# Reading a nanobody interface with a CENP-V/GFA domain protein

The target is a CENP-V/GFA domain-containing protein from an unclassified Hydrogenophaga, and its sequence may cover just one domain. The binding site consists mostly of strands and loops, which a 118-residue nanobody meets with its three CDR loops and part of its framework.

Target sequence: MTGRCHCGAVSLSAEINPARVFVCHCADCQVLTGSAFRVVAPVVPGSLQVQGNIKGYARTADSGAVRWQFFCPECGTPLYAGAQGGVGMATVRVGVLAERDQLRPTAQLWRRSAQPWVGSLGDVPACERQELLG

Starting nanobody: QVQLQESGGGLVQAGGSLRLSCAASGSTSSIFTTGWYRQAPGKEREFVAAIIYNGRTYYADSVKGRFTISRDNAKNTVYLQMNSLKPEDTAVYYCAVDLRRDLLEDYWGQGTQVTVSS

Backbone model:
Amino acid sequence: MTGRCHCGAVSLSAEINPARVFVCHCADCQVLTGSAFRVVAPVVPGSLQVQGNIKGYARTADSGAVRWQFFCPECGTPLYAGAQGGVGMATVRVGVLAERDQLRPTAQLWRRSAQPWVGSLGDVPACERQELLG
Amino acid sequence: QVQLQESGGGLVQAGGSLRLSCAASGSTSSIFTTGWYRQAPGKEREFVAAIIYNGRTYYADSVKGRFTISRDNAKNTVYLQMNSLKPEDTAVYYCAVDLRRDLLEDYWGQGTQVTVSS
């Protein structure tokens, strides 16, 4: 599968198992995404290829473990998380993949931290485009 | 909550073999992937091989057919058997793990040096 940041300066490719697509509701995922949850898929080990200049944000957990969040420095699009050097055990942001419509979530993590309205989003008034809702 | 200790590195002539070990301690029942990575001087860290919880293995193209990853669950140890070594295999080799239910953290060992002389 292939992906790119919003501005196109960074592209990536990876092999994705469609049975492993996760929604993570944890507080860190909410903050790191600026959204109610994060949708990610682990890559097949060794399949991630990245082209372009990326920047990493290292987080040290209370346990002392370090995990990097990689993003495009030009447009800010978050791309994947993993180890320094950007390969191996990485999780890709499903939203940057061209094939994202093929990747339905198969599991949810940290449901205890989920925003309570996520399960009832279908009840929120909607329009098909950007029409004003009266 | 997982600690990793690599061992088995050293100096070897081209065409030789080495076996690296990655011993895990702590909350090891949560490990999903154990992988080997390497970093040569002046280069970025690159993927070598991985084994996941169900025993499936993955290899970088540059090492396929020469390296074999395996696991001994009784010892909480993952091995990398490196055969037909080449000078370009010279690097510090790291093992790393991720966990089944924690996508925010991965754990790394301190590394072991492998030097392949021509």

All structures and binding effects here are computed, not measured, and may be mistaken. Numbering runs sequentially along each chain rather than following an antibody scheme. Mutations are always in the binder, and each variant is compared with the parent, the best design so far.

## CDR3 and its neighboring loops

Problem: What does Asp98Trp do in CDR3?

Solution: Predicted binding is much weaker. Asp98 lies against target Met89, whereas the tryptophan variant has no reliable placement on the target. The large indole ring probably does not fit here.

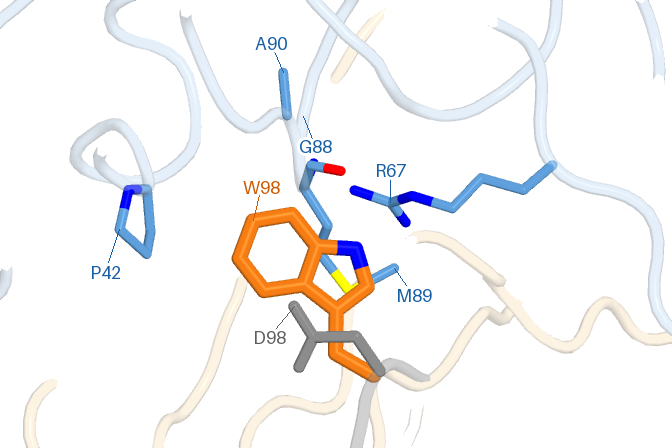
Asp98Trp near target Gly88 and Met89, with the old side chain gray, the new one orange and target residues blue. These views use one predicted model apiece and draw its polar contacts as dashes; the text follows the consensus of the predictions, so the two can differ.

Problem: How does Phe32Val in CDR1 fare with Asp106Asn in CDR3?

Solution: The variant is expected to be a weaker binder. In the parent, Phe32 rests on target Arg20 and Asp106 forms a salt bridge with target Arg67. The variant's position is uncertain, and losing either the ring or the charge could be responsible.

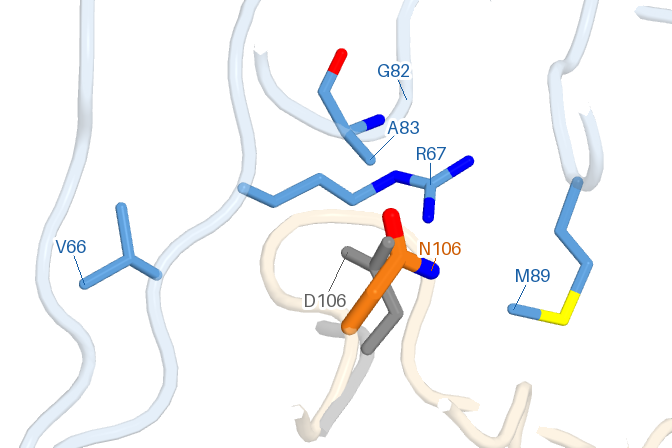
Asp106Asn near target Arg67 and Met89.

Problem: What happens when Asp98Trp is paired with Tyr107Val, also in CDR3?

Solution: The pair ranks far lower. Tyr107 has no lasting target contact to lose, and again no dependable complex emerges. Asp98Trp alone does similar harm, so this says little about valine.

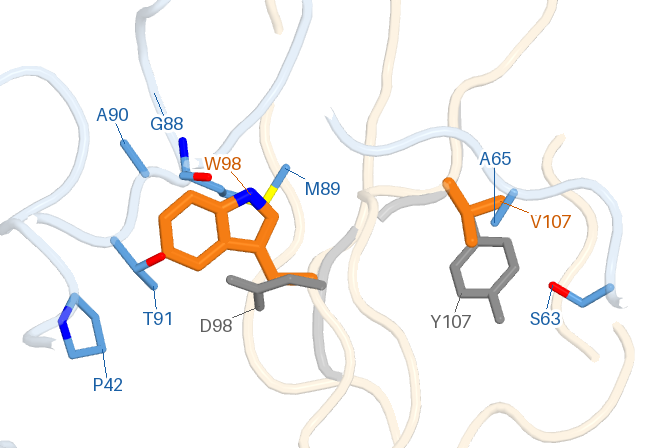
Asp98Trp and Tyr107Val, with target Ala65 and Met89.

Problem: What follows from Ala50Lys in CDR2 plus Leu103Lys in CDR3?

Solution: This is predicted to be very damaging. Ala50 sits against target Pro45, and Leu103 against target Phe22 and Leu109. The variant has no clear binding mode, plausibly because one or both charges land on nonpolar surface.

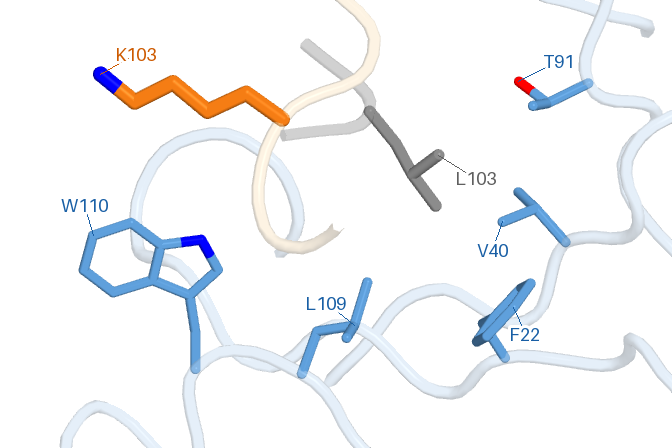
Leu103Lys near target Phe22 and Leu109.

Problem: What is the effect of Leu103Pro?

Solution: It is predicted to improve binding, and the variant becomes the parent. Proline keeps the contact with target Phe22 and adds Pro42, giving up leucine's contact with Leu109 and its backbone hydrogen bond to Arg67.

Binder Leu104 takes over target Leu109, binder Arg100 gains a backbone hydrogen bond to target Arg20, and binder Glu105 leaves target Ala61. Proline's rigid ring may favor a loop shape that fits better.

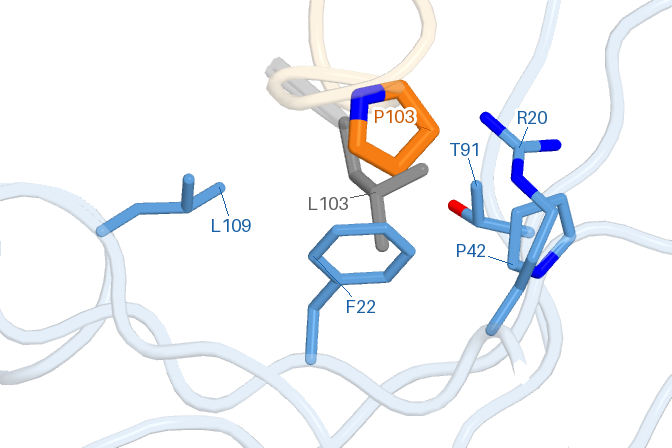
Leu103Pro with target Phe22, Pro42 and Leu109.

Problem: How do Ala96Ser and Asp106Ser affect CDR3?

Solution: Predicted binding is far weaker. Position 96 loses its faint contact with target Met89. Ser106 hydrogen-bonds to target Arg20 in place of aspartate's salt bridge to Arg67 and packing against Met89. The missing charge is a plausible cause, though neither mutation is tested alone.

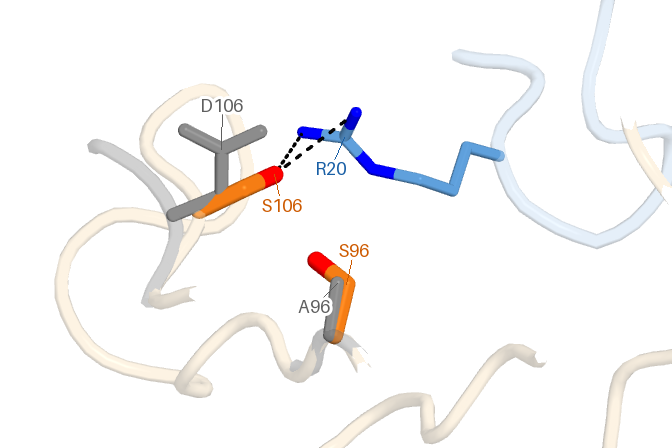
Asp106Ser and Ala96Ser, with target Arg20.

Problem: Where does Pro103Leu with Asp106Thr rank?

Solution: It ranks lower. The nanobody binds in a different orientation, with Leu103 only grazing target Ala19 instead of meeting Phe22 and Pro42. Thr106 hydrogen-bonds to target Arg20, and the Arg67 salt bridge is gone. Either mutation could drive the shift.

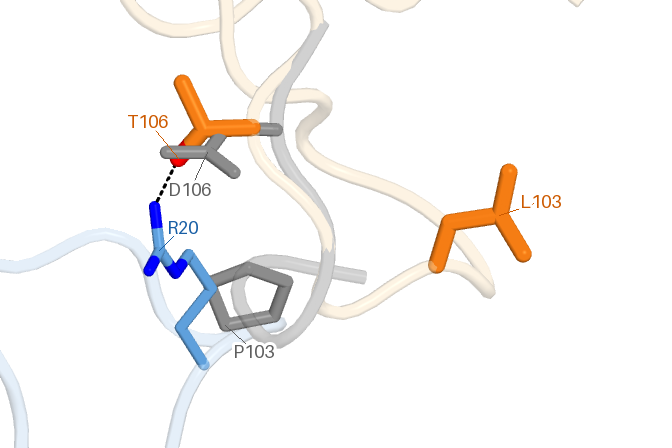
Pro103Leu and Asp106Thr, with target Arg20.

Problem: What comes of the adjacent CDR3 mutations Asp98Pro and Leu99Met?

Solution: They are predicted to impair binding severely. In the parent, Asp98 touches target Met89 and the Leu99 backbone hydrogen-bonds to target Arg20. The variant cannot be placed with confidence. Proline may distort this stretch, but methionine's share is unknown.

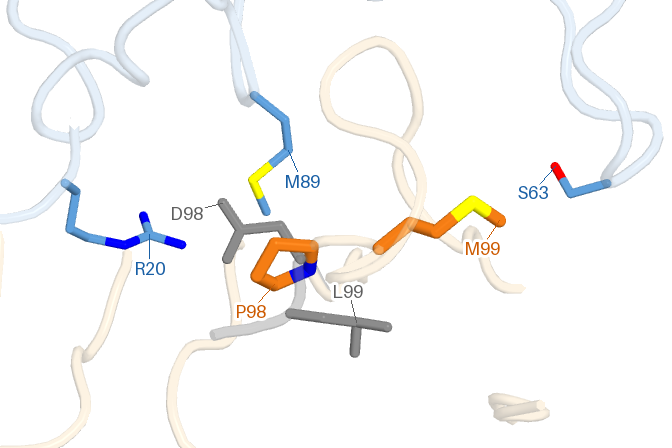
Asp98Pro and Leu99Met, with target Arg20 and Met89.

Problem: How does Gly35His in CDR1 combine with Tyr58Asn in CDR2?

Solution: A much weaker binder is expected. Gly35 only brushes target Met89, while histidine presses against both Met89 and Pro45, and binder Thr33 loses its own Met89 contact. Asn58 trades tyrosine's packing on target Val44 and Pro45 for a hydrogen bond to the Pro45 backbone. Crowding at 35, lost ring surface at 58, or both may outweigh the new contacts.

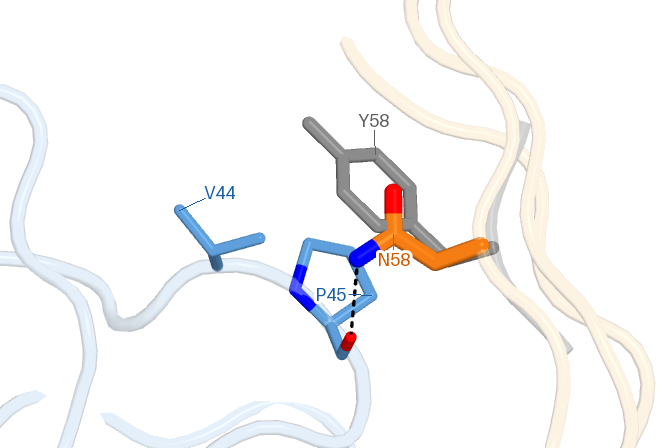
Tyr58Asn with target Val44 and Pro45.

## The middle of CDR3 and the region around target Arg20

Problem: What does Leu104Gln do in CDR3?

Solution: Predicted binding is stronger, so Gln104 is carried forward. Leucine lies against target Cys24 and Leu109, whereas glutamine hydrogen-bonds to target Arg38 and rests on Val40. Both make a backbone hydrogen bond to target Arg67.

Binder Asp102 now reaches target Leu109, and binder Pro103 reaches target Thr91. Glutamine seems suited to this mixed surface, offering carbons for packing and an amide for the arginine.

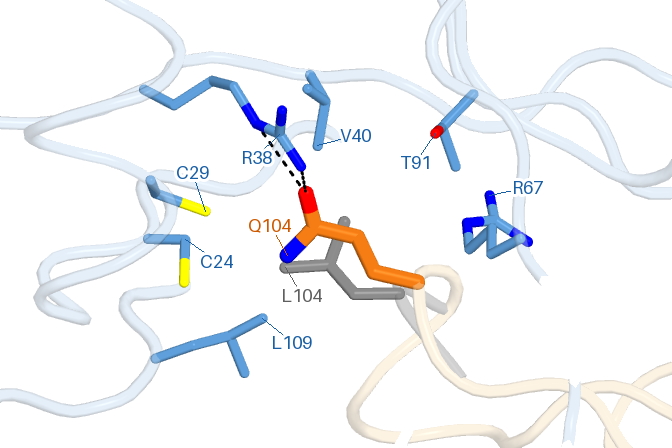
Leu104Gln with target Cys24, Arg38, Val40 and Leu109.

Problem: How does CDR3 respond to Arg100Glu and Asp102Leu?

Solution: The variant ranks far lower. Glu100 loses the backbone hydrogen bond to target Arg20 and only skims Arg20 and Phe22. Leu102 does not keep aspartate's contact with target Leu109.

Binder Asp98 gains a salt bridge to target Arg20, among other new contacts, but binder Tyr58 leaves target Pro45 and binder Pro103 leaves target Thr91. The interface appears to rearrange, and the two mutations cannot be separated.

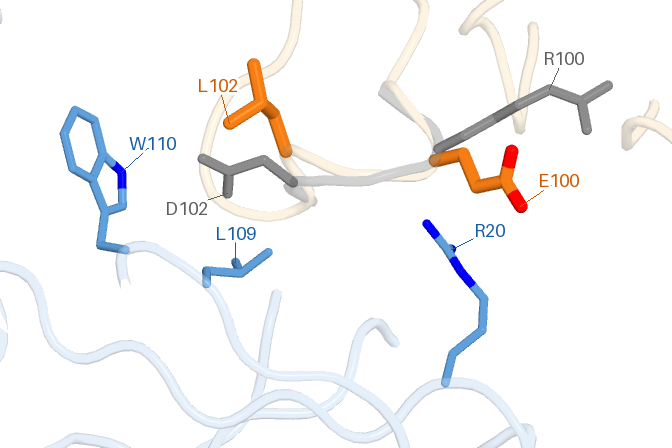
Arg100Glu and Asp102Leu, with target Arg20 and Leu109.

Problem: What results from Phe32Tyr in CDR1 together with Arg101Gln in CDR3?

Solution: The pair is predicted to be advantageous, and both mutations join the parent. Tyr32 rests on target Arg20 as phenylalanine does, and position 101 still only grazes target Phe22 and Leu109. Binder Ala96 settles against target Met89. These small differences neither explain the gain well nor show which mutation supplies it.

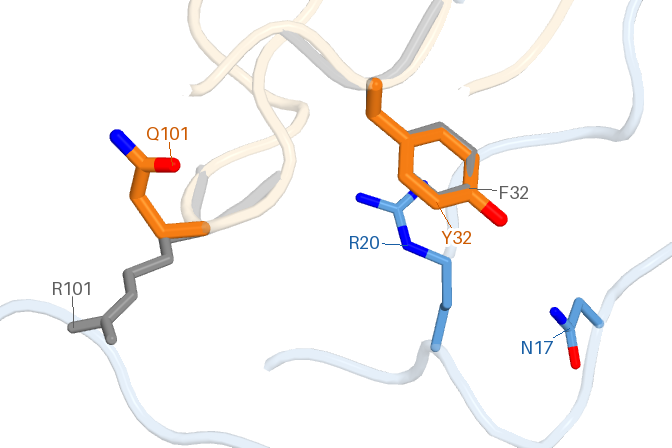
Phe32Tyr and Arg101Gln, with target Asn17 and Arg20.

## Positions across CDR1, CDR2 and CDR3

Problem: What does Thr57Ile do in CDR2?

Solution: It is predicted to be tolerated, ranking about level with the parent, which stays. Neither side chain makes a lasting target contact, which probably explains the indifference.

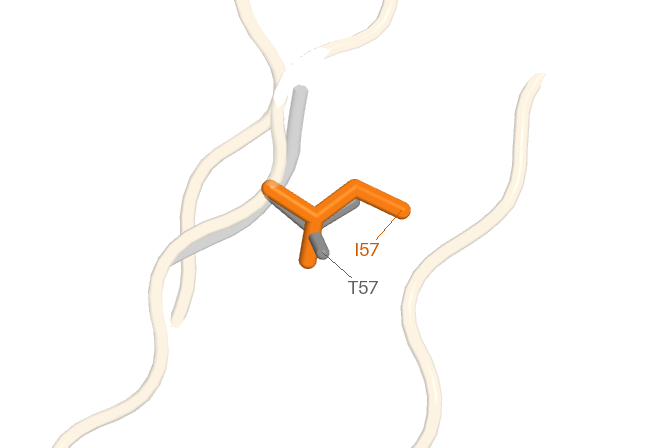
Thr57Ile, with no target residue close enough to draw.

Problem: What happens with Tyr32Phe and Gln104Leu together?

Solution: Predicted binding is much weaker. Phe32 still meets target Arg20, but Leu104 returns to target Cys24 and Leu109, giving up the Arg38 hydrogen bond and the Val40 contact. Binder Ala96, Asp102 and Pro103 lose target Met89, Leu109 and Thr91, respectively. The earlier single mutation at 104 suggests that glutamine's loss matters, though position 32 may contribute.

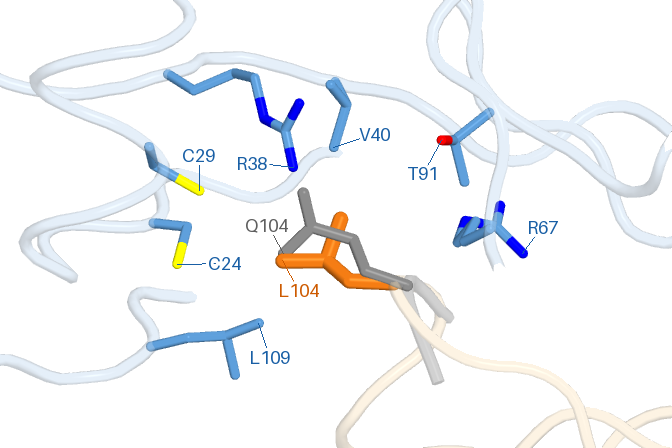
Gln104Leu with target Cys24, Arg38, Val40 and Leu109.

Problem: How does Gln101Leu compare with the parent?

Solution: It is expected to be a weaker binder. Both side chains make only glancing contact with target Phe22 and Leu109, so the contacts do not account for the drop.

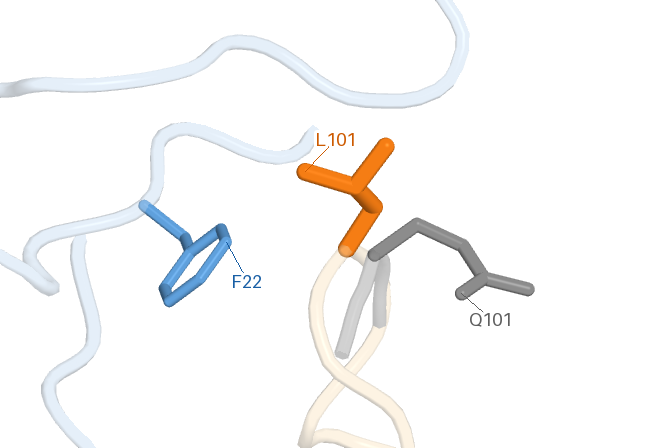
Gln101Leu near target Phe22.

Problem: What is the effect of Tyr58Leu in CDR2?

Solution: It is predicted to impair binding. Leucine still lies against target Val44 and Pro45, and binder Arg56 gains a salt bridge to target Glu15, but binder Ala96 loses target Met89. A broad ring may cover this patch better, which would also fit the asparagine variant.

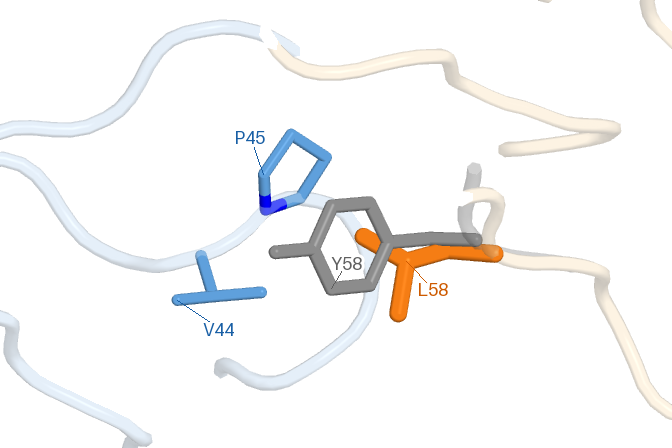
Tyr58Leu with target Val44 and Pro45.

Problem: What does Tyr32His do in CDR1?

Solution: Predicted binding is essentially unchanged, and the parent keeps Tyr32. Histidine rests on target Arg20 just as tyrosine does, suggesting that either flat ring can serve.

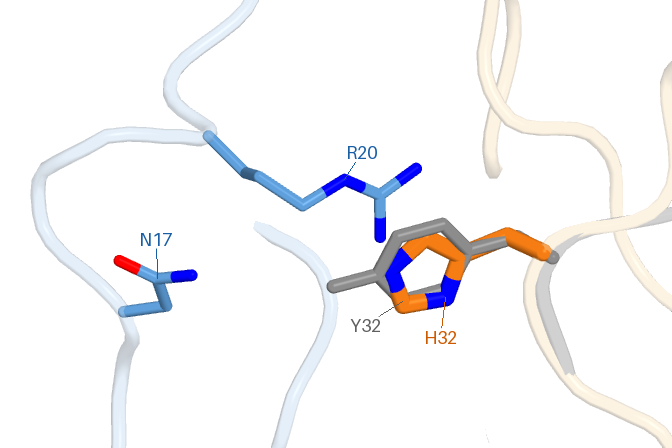
Tyr32His with target Asn17 and Arg20.

Problem: What follows from Arg100Gly in CDR3?

Solution: It is predicted to be very damaging. The backbone hydrogen bond to target Arg20 gives way to marginal contact with Arg20 and Phe22, and binder Asp102 loses target Leu109. Since the glutamate variant also loses this bond, arginine's side chain may help position the backbone.

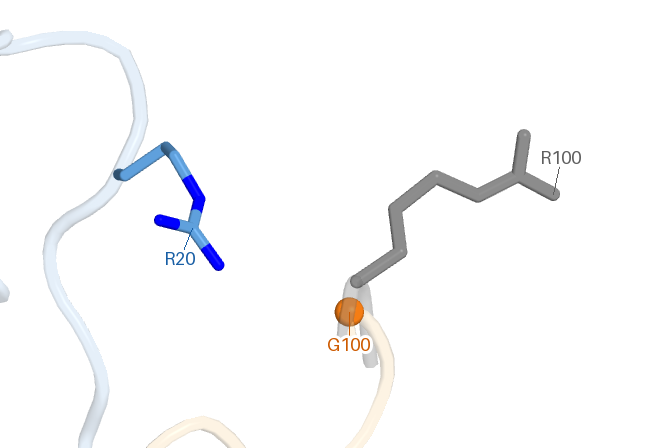
Arg100Gly near target Arg20.

## The whole interface

The best design carries Phe32Tyr, Arg101Gln, Leu103Pro and Leu104Gln. It ranks far higher than the starting nanobody, and its interface is predicted with confidence.

Final nanobody: QVQLQESGGGLVQAGGSLRLSCAASGSTSSIYTTGWYRQAPGKEREFVAAIIYNGRTYYADSVKGRFTISRDNAKNTVYLQMNSLKPEDTAVYYCAVDLRQDPQEDYWGQGTQVTVSS

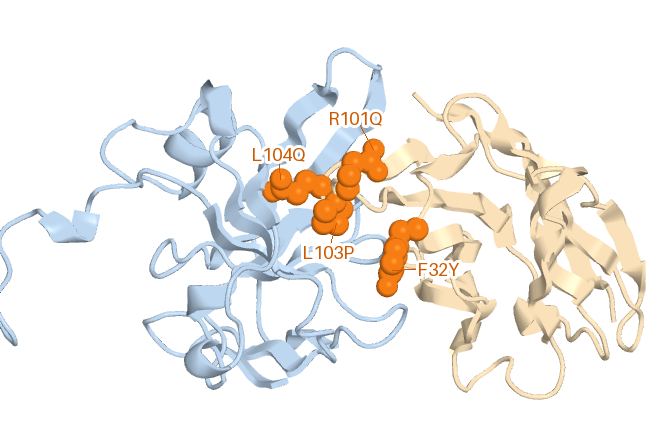
The final complex, with the target pale blue, the binder pale orange and side chains that differ from the start as orange spheres.

The predictions favor a CDR3 with proline at 103 against target Phe22, Pro42 and Thr91, and glutamine at 104 reaching target Arg38 and Val40. They favor keeping binder Arg100, whose backbone binds target Arg20, and Asp98 beside target Met89. Binder Asp106 pairs with target Arg67, and every variant lacking it ranks lower, though each carries a second mutation.

Outside CDR3, the predictions favor tyrosine at 58 over target Val44 and Pro45, and tyrosine or histidine at 32 against target Arg20. Framework residues Tyr37, Phe47 and Trp108 also contact the target but are never varied.

The clearest choices to avoid are tryptophan at 98, glycine at 100, and leucine at 58, 101 or 104. Lysines at 50 and 103 and histidine at 35 are suspect, on evidence from paired mutations only.